# Designing a minibinder for a Nudix hydrolase domain

The target was a Nudix hydrolase domain-containing protein from Lachnospiraceae.

Target sequence: MRLLKKITDMEILNKEGITEAEPRFAARAVMVNDNNEIAVMYSPVFHLYSLPGGGIQDGENRREAVKREVLEETGYLCEIVQELGYVYENRAHCDFVQYSYYYVVKTAGLQGQTNLEEDERKSGMHVQWHSLEETIRLITDPVHDTVQKKFIQAKDRTALEEFLRVRKTD

Starting binder, 76 residues: EYLSRFFTPKEVKLFRKAEKALDDYAKEHNPNGKITKADFEKVAKEFLKEHGGRSSYIIITALARRAFGDFDLPEQ

Folding the sequences together gives this model.
Amino acid sequence: MRLLKKITDMEILNKEGITEAEPRFAARAVMVNDNNEIAVMYSPVFHLYSLPGGGIQDGENRREAVKREVLEETGYLCEIVQELGYVYENRAHCDFVQYSYYYVVKTAGLQGQTNLEEDERKSGMHVQWHSLEETIRLITDPVHDTVQKKFIQAKDRTALEEFLRVRKTD
Amino acid sequence: EYLSRFFTPKEVKLFRKAEKALDDYAKEHNPNGKITKADFEKVAKEFLKEHGGRSSYIIITALARRAFGDFDLPEQ
């Protein structure tokens, strides 16, 4: 899978530094339904729109992880249409390294029951379905003042930019 | 993996520590086991004094919003 972008404290905080912390690996999705709408997760607690996905668990590969995460968060089974690439994050300010692998996935079948963790249920996190134009607006337009949200926004923006690029070549 | 969407593993541990402190206080002081805004502020101030830093403040703010919706802890 191709590297899309390195995101460091220089880009986000205007601070130099690189950490060698043990990396976390995550799988995330640009998820499209039959109406060409994109799945967007909204967190009321953080006032944040983000792409669905999460950490890769022991005993599963990246493709299994993205399918599991979108099912848990959206209630839909999915089929992987293509790979977009990965984003490397190096958050030296908090000693954190993450690889986020992005896929394009398509909904399969009817929506089932979501399987949100207790924290997700308590926090009201849920899926919304938006046009591509509105998805880009919701994820990329906000100006965040927290470091965590700035990194999340930057990596999801990168994935959406690549999605737009590959879509134009179809 | 809601918390890992926003927090590093180190920050998740700190989140759980704050969550436990609030839950323990609420169980001890309230019949319904839910924390009041006043008691939240008391526990949160003590937590921030002990741990400090930007991450602790963000964690407390998230817990306040989870418990009360629009509540933010006043700046110290």

Every structure and every effect on binding described here came from computation, not experiment.

## 1. Position 3

The first replacement was leucine 3 to methionine, in the binder's first helix, where leucine lay against target Asp119. The mutant's predicted binding was indistinguishable from that of the starting design, and leucine stayed. Methionine, similarly nonpolar, made the same contact.

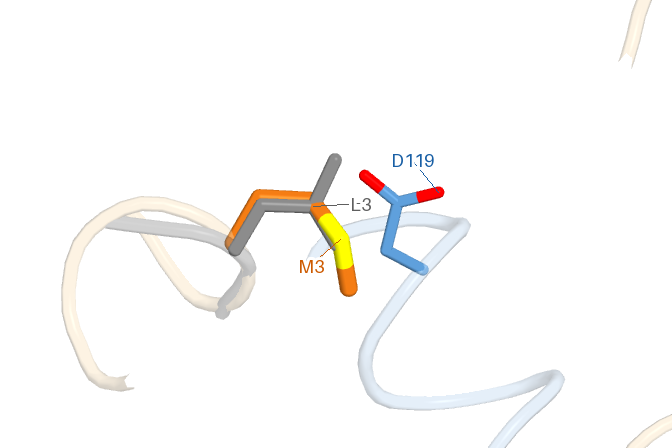
Leucine 3 to methionine near target Asp119, with the old side chain gray, the new one orange and target residues blue. Here and below, any dashes link polar atoms that lie close in one sampled model; the text follows the consensus of the predictions, so the two can differ.

## 2. Position 65

Arginine 65 to tyrosine altered a fourth-helix residue that touched target Val45 and hydrogen-bonded to its backbone. The replacement appeared to compromise predicted binding and was dropped. The mutant could not be placed reliably, but a rigid ring may have been unable to reproduce arginine's flexible reach.

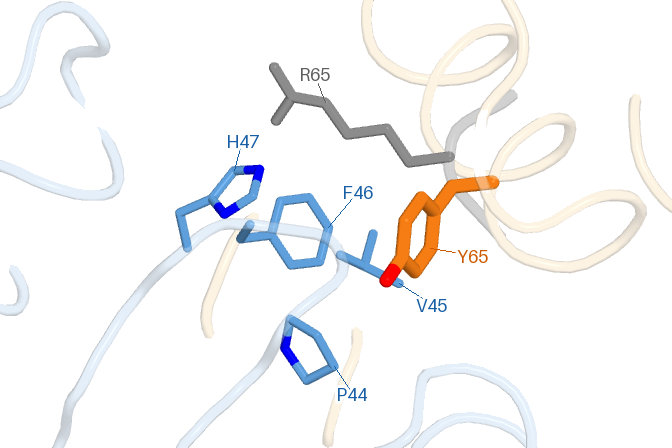
Arginine 65 to tyrosine, with target Pro44, Val45, Phe46 and His47.

## 3. Positions 3 and 5

Leucine 3 to proline was paired with arginine 5 to alanine. Besides Leu3's contact with target Asp119, Arg5 formed a salt bridge with target Glu73 and hydrogen bonds to Ser50, Leu51 and Gly53. This mutant was expected to bind more weakly and was discarded. Its position on the target was uncertain; proline may have distorted the helix, while alanine lacked arginine's polar group.

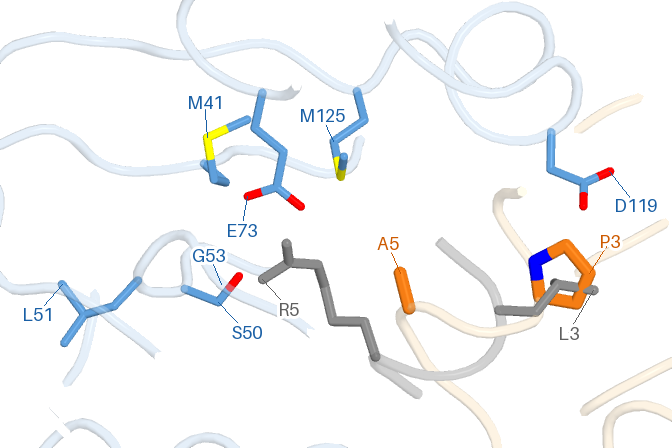
Leucine 3 to proline and arginine 5 to alanine, laid onto the earlier pose near target Ser50, Glu73 and Asp119.

## 4. Position 66

Arginine 66 to glutamine changed a fourth-helix residue that paired with target Asp119 but also pressed against the positively charged Lys122. A gain in affinity was predicted, making this the best design so far. Gln66 rested on target Val45 and Lys122, while binder Glu19 and Arg54 gained salt bridges to target Lys122 and Asp145, respectively. Relief of repulsion probably outweighed the lost Asp119 pairing and several hydrogen bonds lost from binder residues 1 and 5.

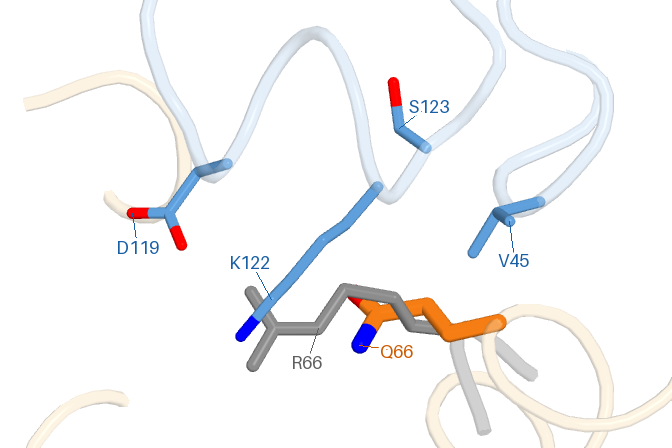
Arginine 66 to glutamine, with target Val45, Asp119 and Lys122.

## 5. Position 62

Alanine 62 to serine added a hydroxyl where the fourth helix met target Phe46. The replacement gave an equivalent binder in the model, and alanine was retained. Serine kept the contact, presumably because it was nearly as small.

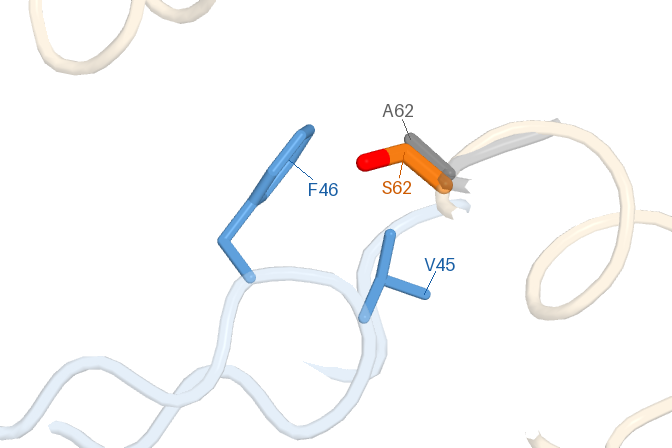
Alanine 62 to serine, with target Val45 and Phe46.

## 6. Positions 4 and 6

Serine 4 to arginine accompanied phenylalanine 6 to isoleucine in the first helix. Ser4 grazed target Arg24 and Arg91, while Phe6 lay against Phe46, Leu48 and Lys149. The mutant was predicted to bind better than the best design so far, and both replacements were kept.

Ile6 touched target Phe46 and Lys149, and its backbone hydrogen-bonded to Thr146. Binder Thr8 gained contact with target Gln148, though Arg5 lost its salt bridge to Glu73 and Arg4 sat near the like-charged Arg24. The smaller residue at position 6 may have let the helix settle differently, but neither replacement was tested alone.

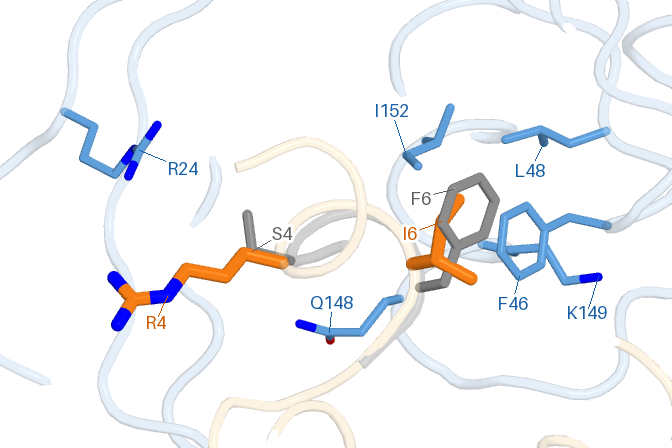
Serine 4 to arginine and phenylalanine 6 to isoleucine, with target Arg24, Phe46, Leu48 and Lys149.

## 7. Position 62

Alanine 62 to aspartate introduced a charge at the contact with target Phe46. Computed binding proved far inferior, so alanine stayed. No reliable bound structure emerged. Since serine had been tolerated, the likely problem was stripping water from a larger, charged group beside an aromatic ring.

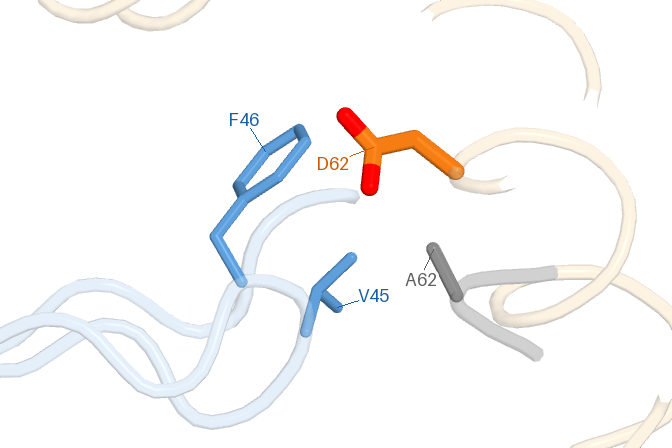
Alanine 62 to aspartate, with target Val45 and Phe46.

## 8. Positions 6 and 62

Isoleucine 6 to tryptophan was combined with alanine 62 to aspartate, changing two residues that touched target Phe46. The pair appeared to compromise predicted binding severely and was dropped. The binding mode was again uncertain. Asp62 alone had caused a large loss, so tryptophan's own effect remained unknown.

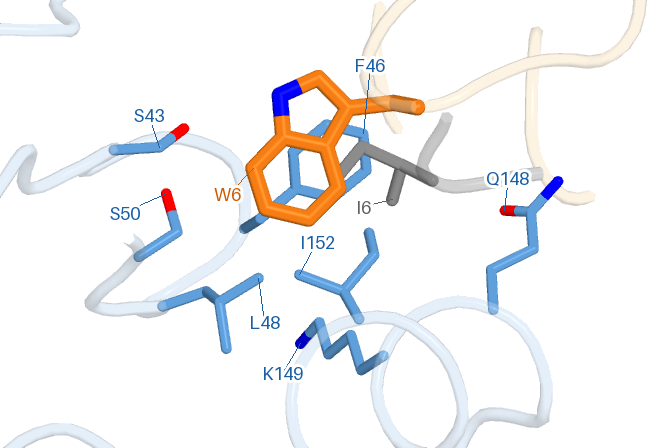
Isoleucine 6 to tryptophan, with target Phe46, Leu48, Lys149 and Ile152.

## 9. Position 1

Glutamate 1 to aspartate shortened the binder's first side chain, which formed a salt bridge with target Arg24. The mutant was expected to bind more strongly and became the best design so far. Asp1 only brushed target Glu117 and Asp119 in this model, so its contacts did not explain the gain.

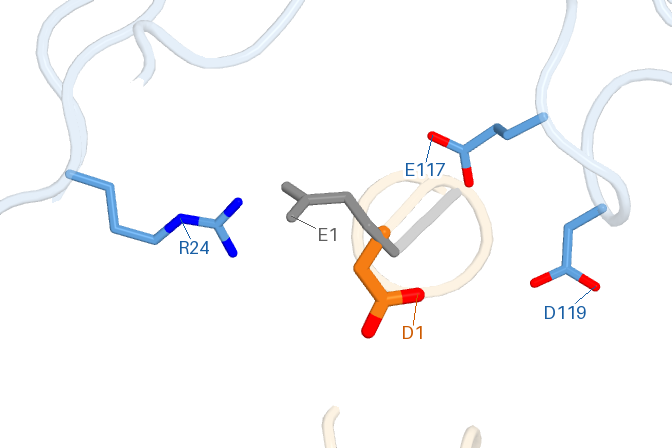
Glutamate 1 to aspartate, with target Arg24, Glu117 and Asp119.

## 10. Position 15

Phenylalanine 15 to tyrosine modified a second-helix ring lying against target Phe46. Predicted affinity was about level, and phenylalanine remained. Tyrosine preserved the aromatic contact, and its hydroxyl apparently added little.

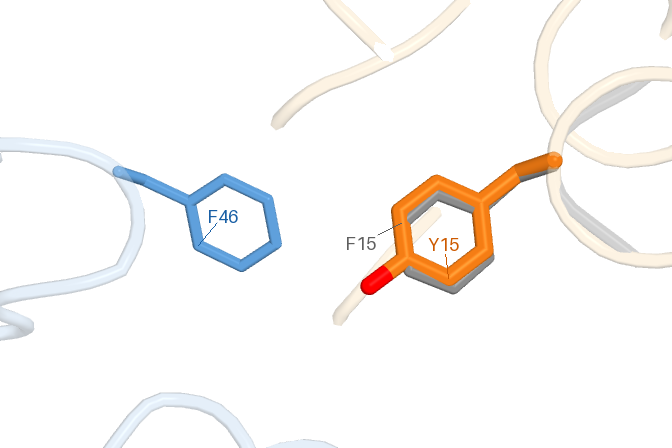
Phenylalanine 15 to tyrosine, with target Phe46.

## 11. Positions 6, 16 and 66

This mutant combined isoleucine 6 to leucine, arginine 16 to glutamine and glutamine 66 to isoleucine. On the target, Ile6 contacted Phe46, Thr146 and Lys149, second-helix Arg16 paired with Asp119, and Gln66 touched Val45 and Lys122. The replacements made a much poorer binder in the model, and none was kept.

Ile66 preserved its contacts, but Leu6 retained only Phe46 and Gln16 had no stable partner. Binder Tyr2 also lost its hydrogen bond to target Ser43. The missing salt bridge and looser packing may both have contributed.

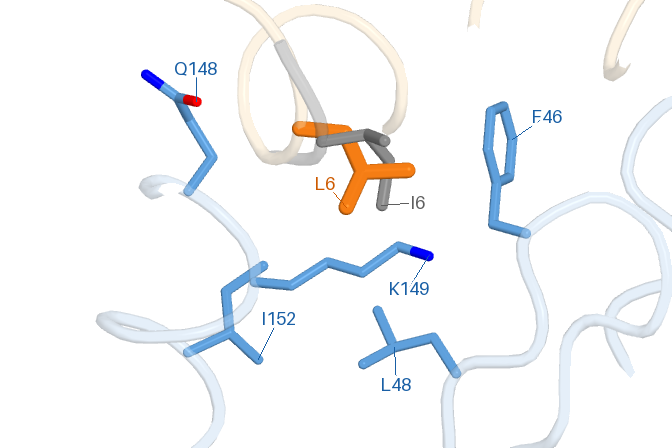
Isoleucine 6 to leucine, with target Phe46, Leu48 and Lys149.

## 12. Positions 5, 9 and 71

Arginine 5 to glutamine came with proline 9 to lysine and phenylalanine 71 to tyrosine. Arg5 sat near the like-charged target Arg28, Pro9 in the second helix grazed Cys94, and Phe71 occupied a loop with no lasting target contact. The mutant was predicted to bind better than the best design so far, and all three replacements were carried forward.

Gln5 hydrogen-bonded to target Gln98 and Lys155 and, through its backbone, to Arg91. Binder Ile6 exchanged target Thr146 and Lys149 for Leu48. Neither Lys9 nor Tyr71 steadily engaged the target, so trading repulsion for hydrogen bonds at position 5 was a plausible, though unisolated, cause.

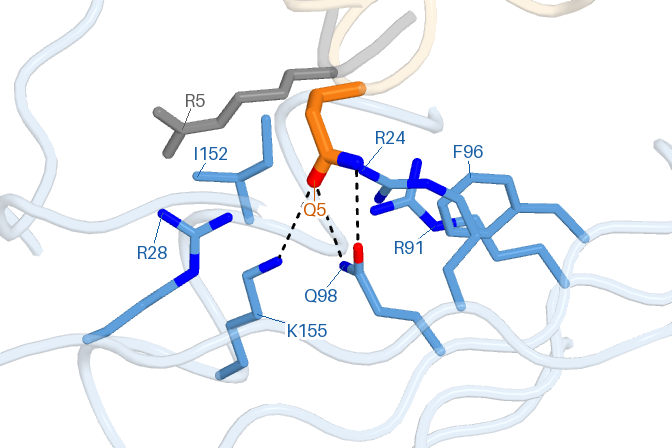
Arginine 5 to glutamine, with target Arg28, Arg91, Gln98 and Lys155.

## 13. Position 8

Threonine 8 to serine removed a methyl group from a loop residue touching target Cys94. Computed binding was inferior, and threonine stayed. Ser8 reached both Cys94 and Phe96, but the binder's Tyr2, Leu3 and Gln5 lost contacts with target Ser43, Phe46 and Arg91, respectively. Threonine's branching may have helped position the first helix.

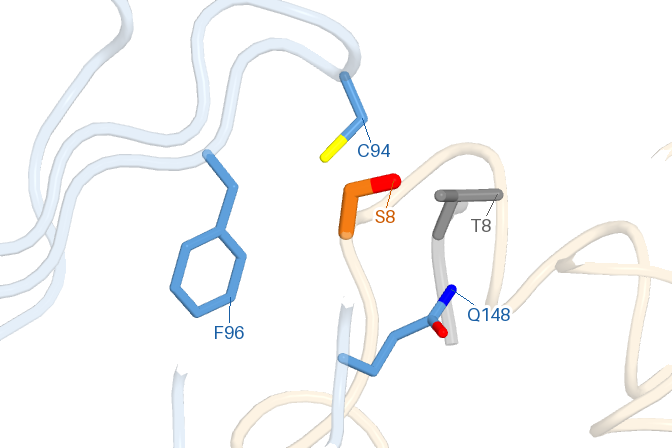
Threonine 8 to serine, with target Cys94 and Phe96.

## 14. Positions 16 and 54

Arginine 16 to glutamate was paired with arginine 54 to glutamine. Arg16 formed a salt bridge with target Asp119, and Arg54, in the fourth helix, hydrogen-bonded to the backbone of target Asp145. The pair appeared to weaken predicted binding and was discarded. Glu16 made no lasting contact, Gln54 hardly reached Asp145, and binder Tyr2 lost its bond to target Ser43. Removing positive charge near two aspartates was a likely cost.

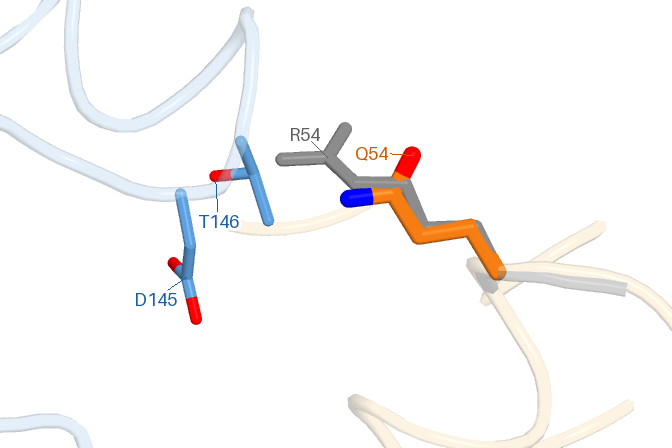
Arginine 54 to glutamine, with target Asp145 and Thr146.

## 15. Position 2

Tyrosine 2 to valine shrank a first-helix residue that hydrogen-bonded to target Ser43 and nestled among Phe46, Asp119, Glu120 and Met125. The mutant was expected to bind more weakly, so tyrosine remained. Valine lost Ser43 and Met125, probably because it lacked both the reach and the hydroxyl.

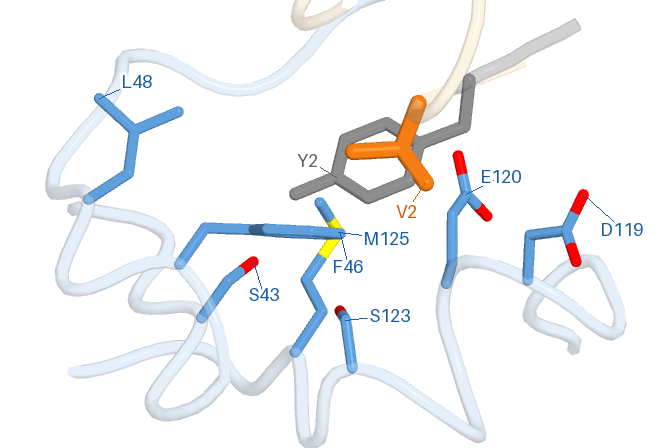
Tyrosine 2 to valine, with target Ser43, Phe46, Asp119, Glu120 and Met125.

## 16. Positions 62 and 70

Alanine 62 to tryptophan accompanied aspartate 70 to tyrosine. Ala62 touched target Phe46, while Asp70, in a loop, skimmed His47. A large loss of affinity was predicted, and neither was kept. Trp62 contacted target Val45, Phe46 and Thr146, and Tyr70 found no stable partner. The binder shifted, losing Asp1's bonds to target Arg24 and Glu117 and Leu3's contact with Phe46. Tryptophan's bulk may have displaced it, although that replacement was not tested alone.

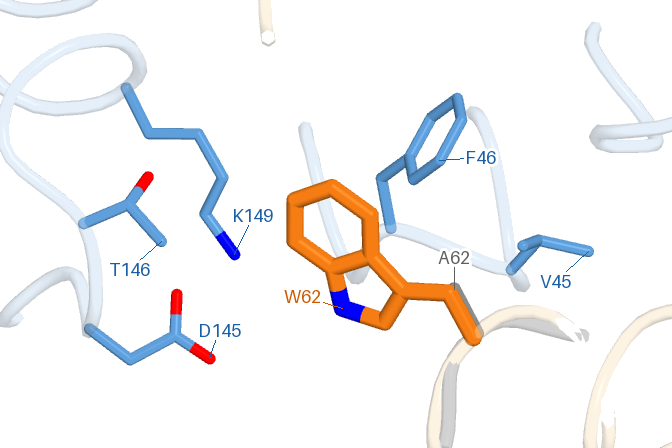
Alanine 62 to tryptophan, with target Val45, Phe46 and Thr146.

## The final design

Mutant 12 was the best overall, with a confidently modelled interface and far better predicted binding than the start. It carried Asp1, Arg4, Gln5, Ile6, Lys9, Gln66 and Tyr71.

Final sequence: DYLRQIFTKKEVKLFRKAEKALDDYAKEHNPNGKITKADFEKVAKEFLKEHGGRSSYIIITALARQAFGDYDLPEQ

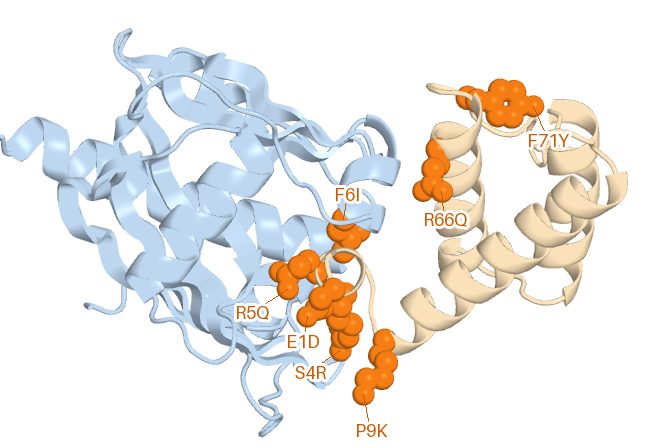
The final complex, with the target pale blue, the binder pale orange and side chains differing from the start as orange spheres.

## What the predictions favored

Target Phe46 was the center of the interface, surrounded by binder Tyr2, Leu3, Ile6, Phe7 and Ala62. The predictions favored tyrosine's long, hydrogen-bonding ring at position 2, branched threonine at 8 and a small, uncharged residue at 62. Leucine or methionine suited position 3, and isoleucine at 6 arrived in an improved double mutant.

Around this core, the preferred design placed aspartate at position 1 by target Arg24, and arginines at 16, 54 and 65 by target Asp119, Asp145 and Val45, respectively. Neutral glutamine was favored at 66, beside target Lys122, and probably at 5, where arginine had approached Arg28.

The predictions argued against shrinking Tyr2 or Thr8, putting tyrosine at 65 and placing aspartate at 62. On the weaker evidence of combined replacements, they also discouraged bulk at 62, proline at 3 and loss of the Arg16 salt bridge.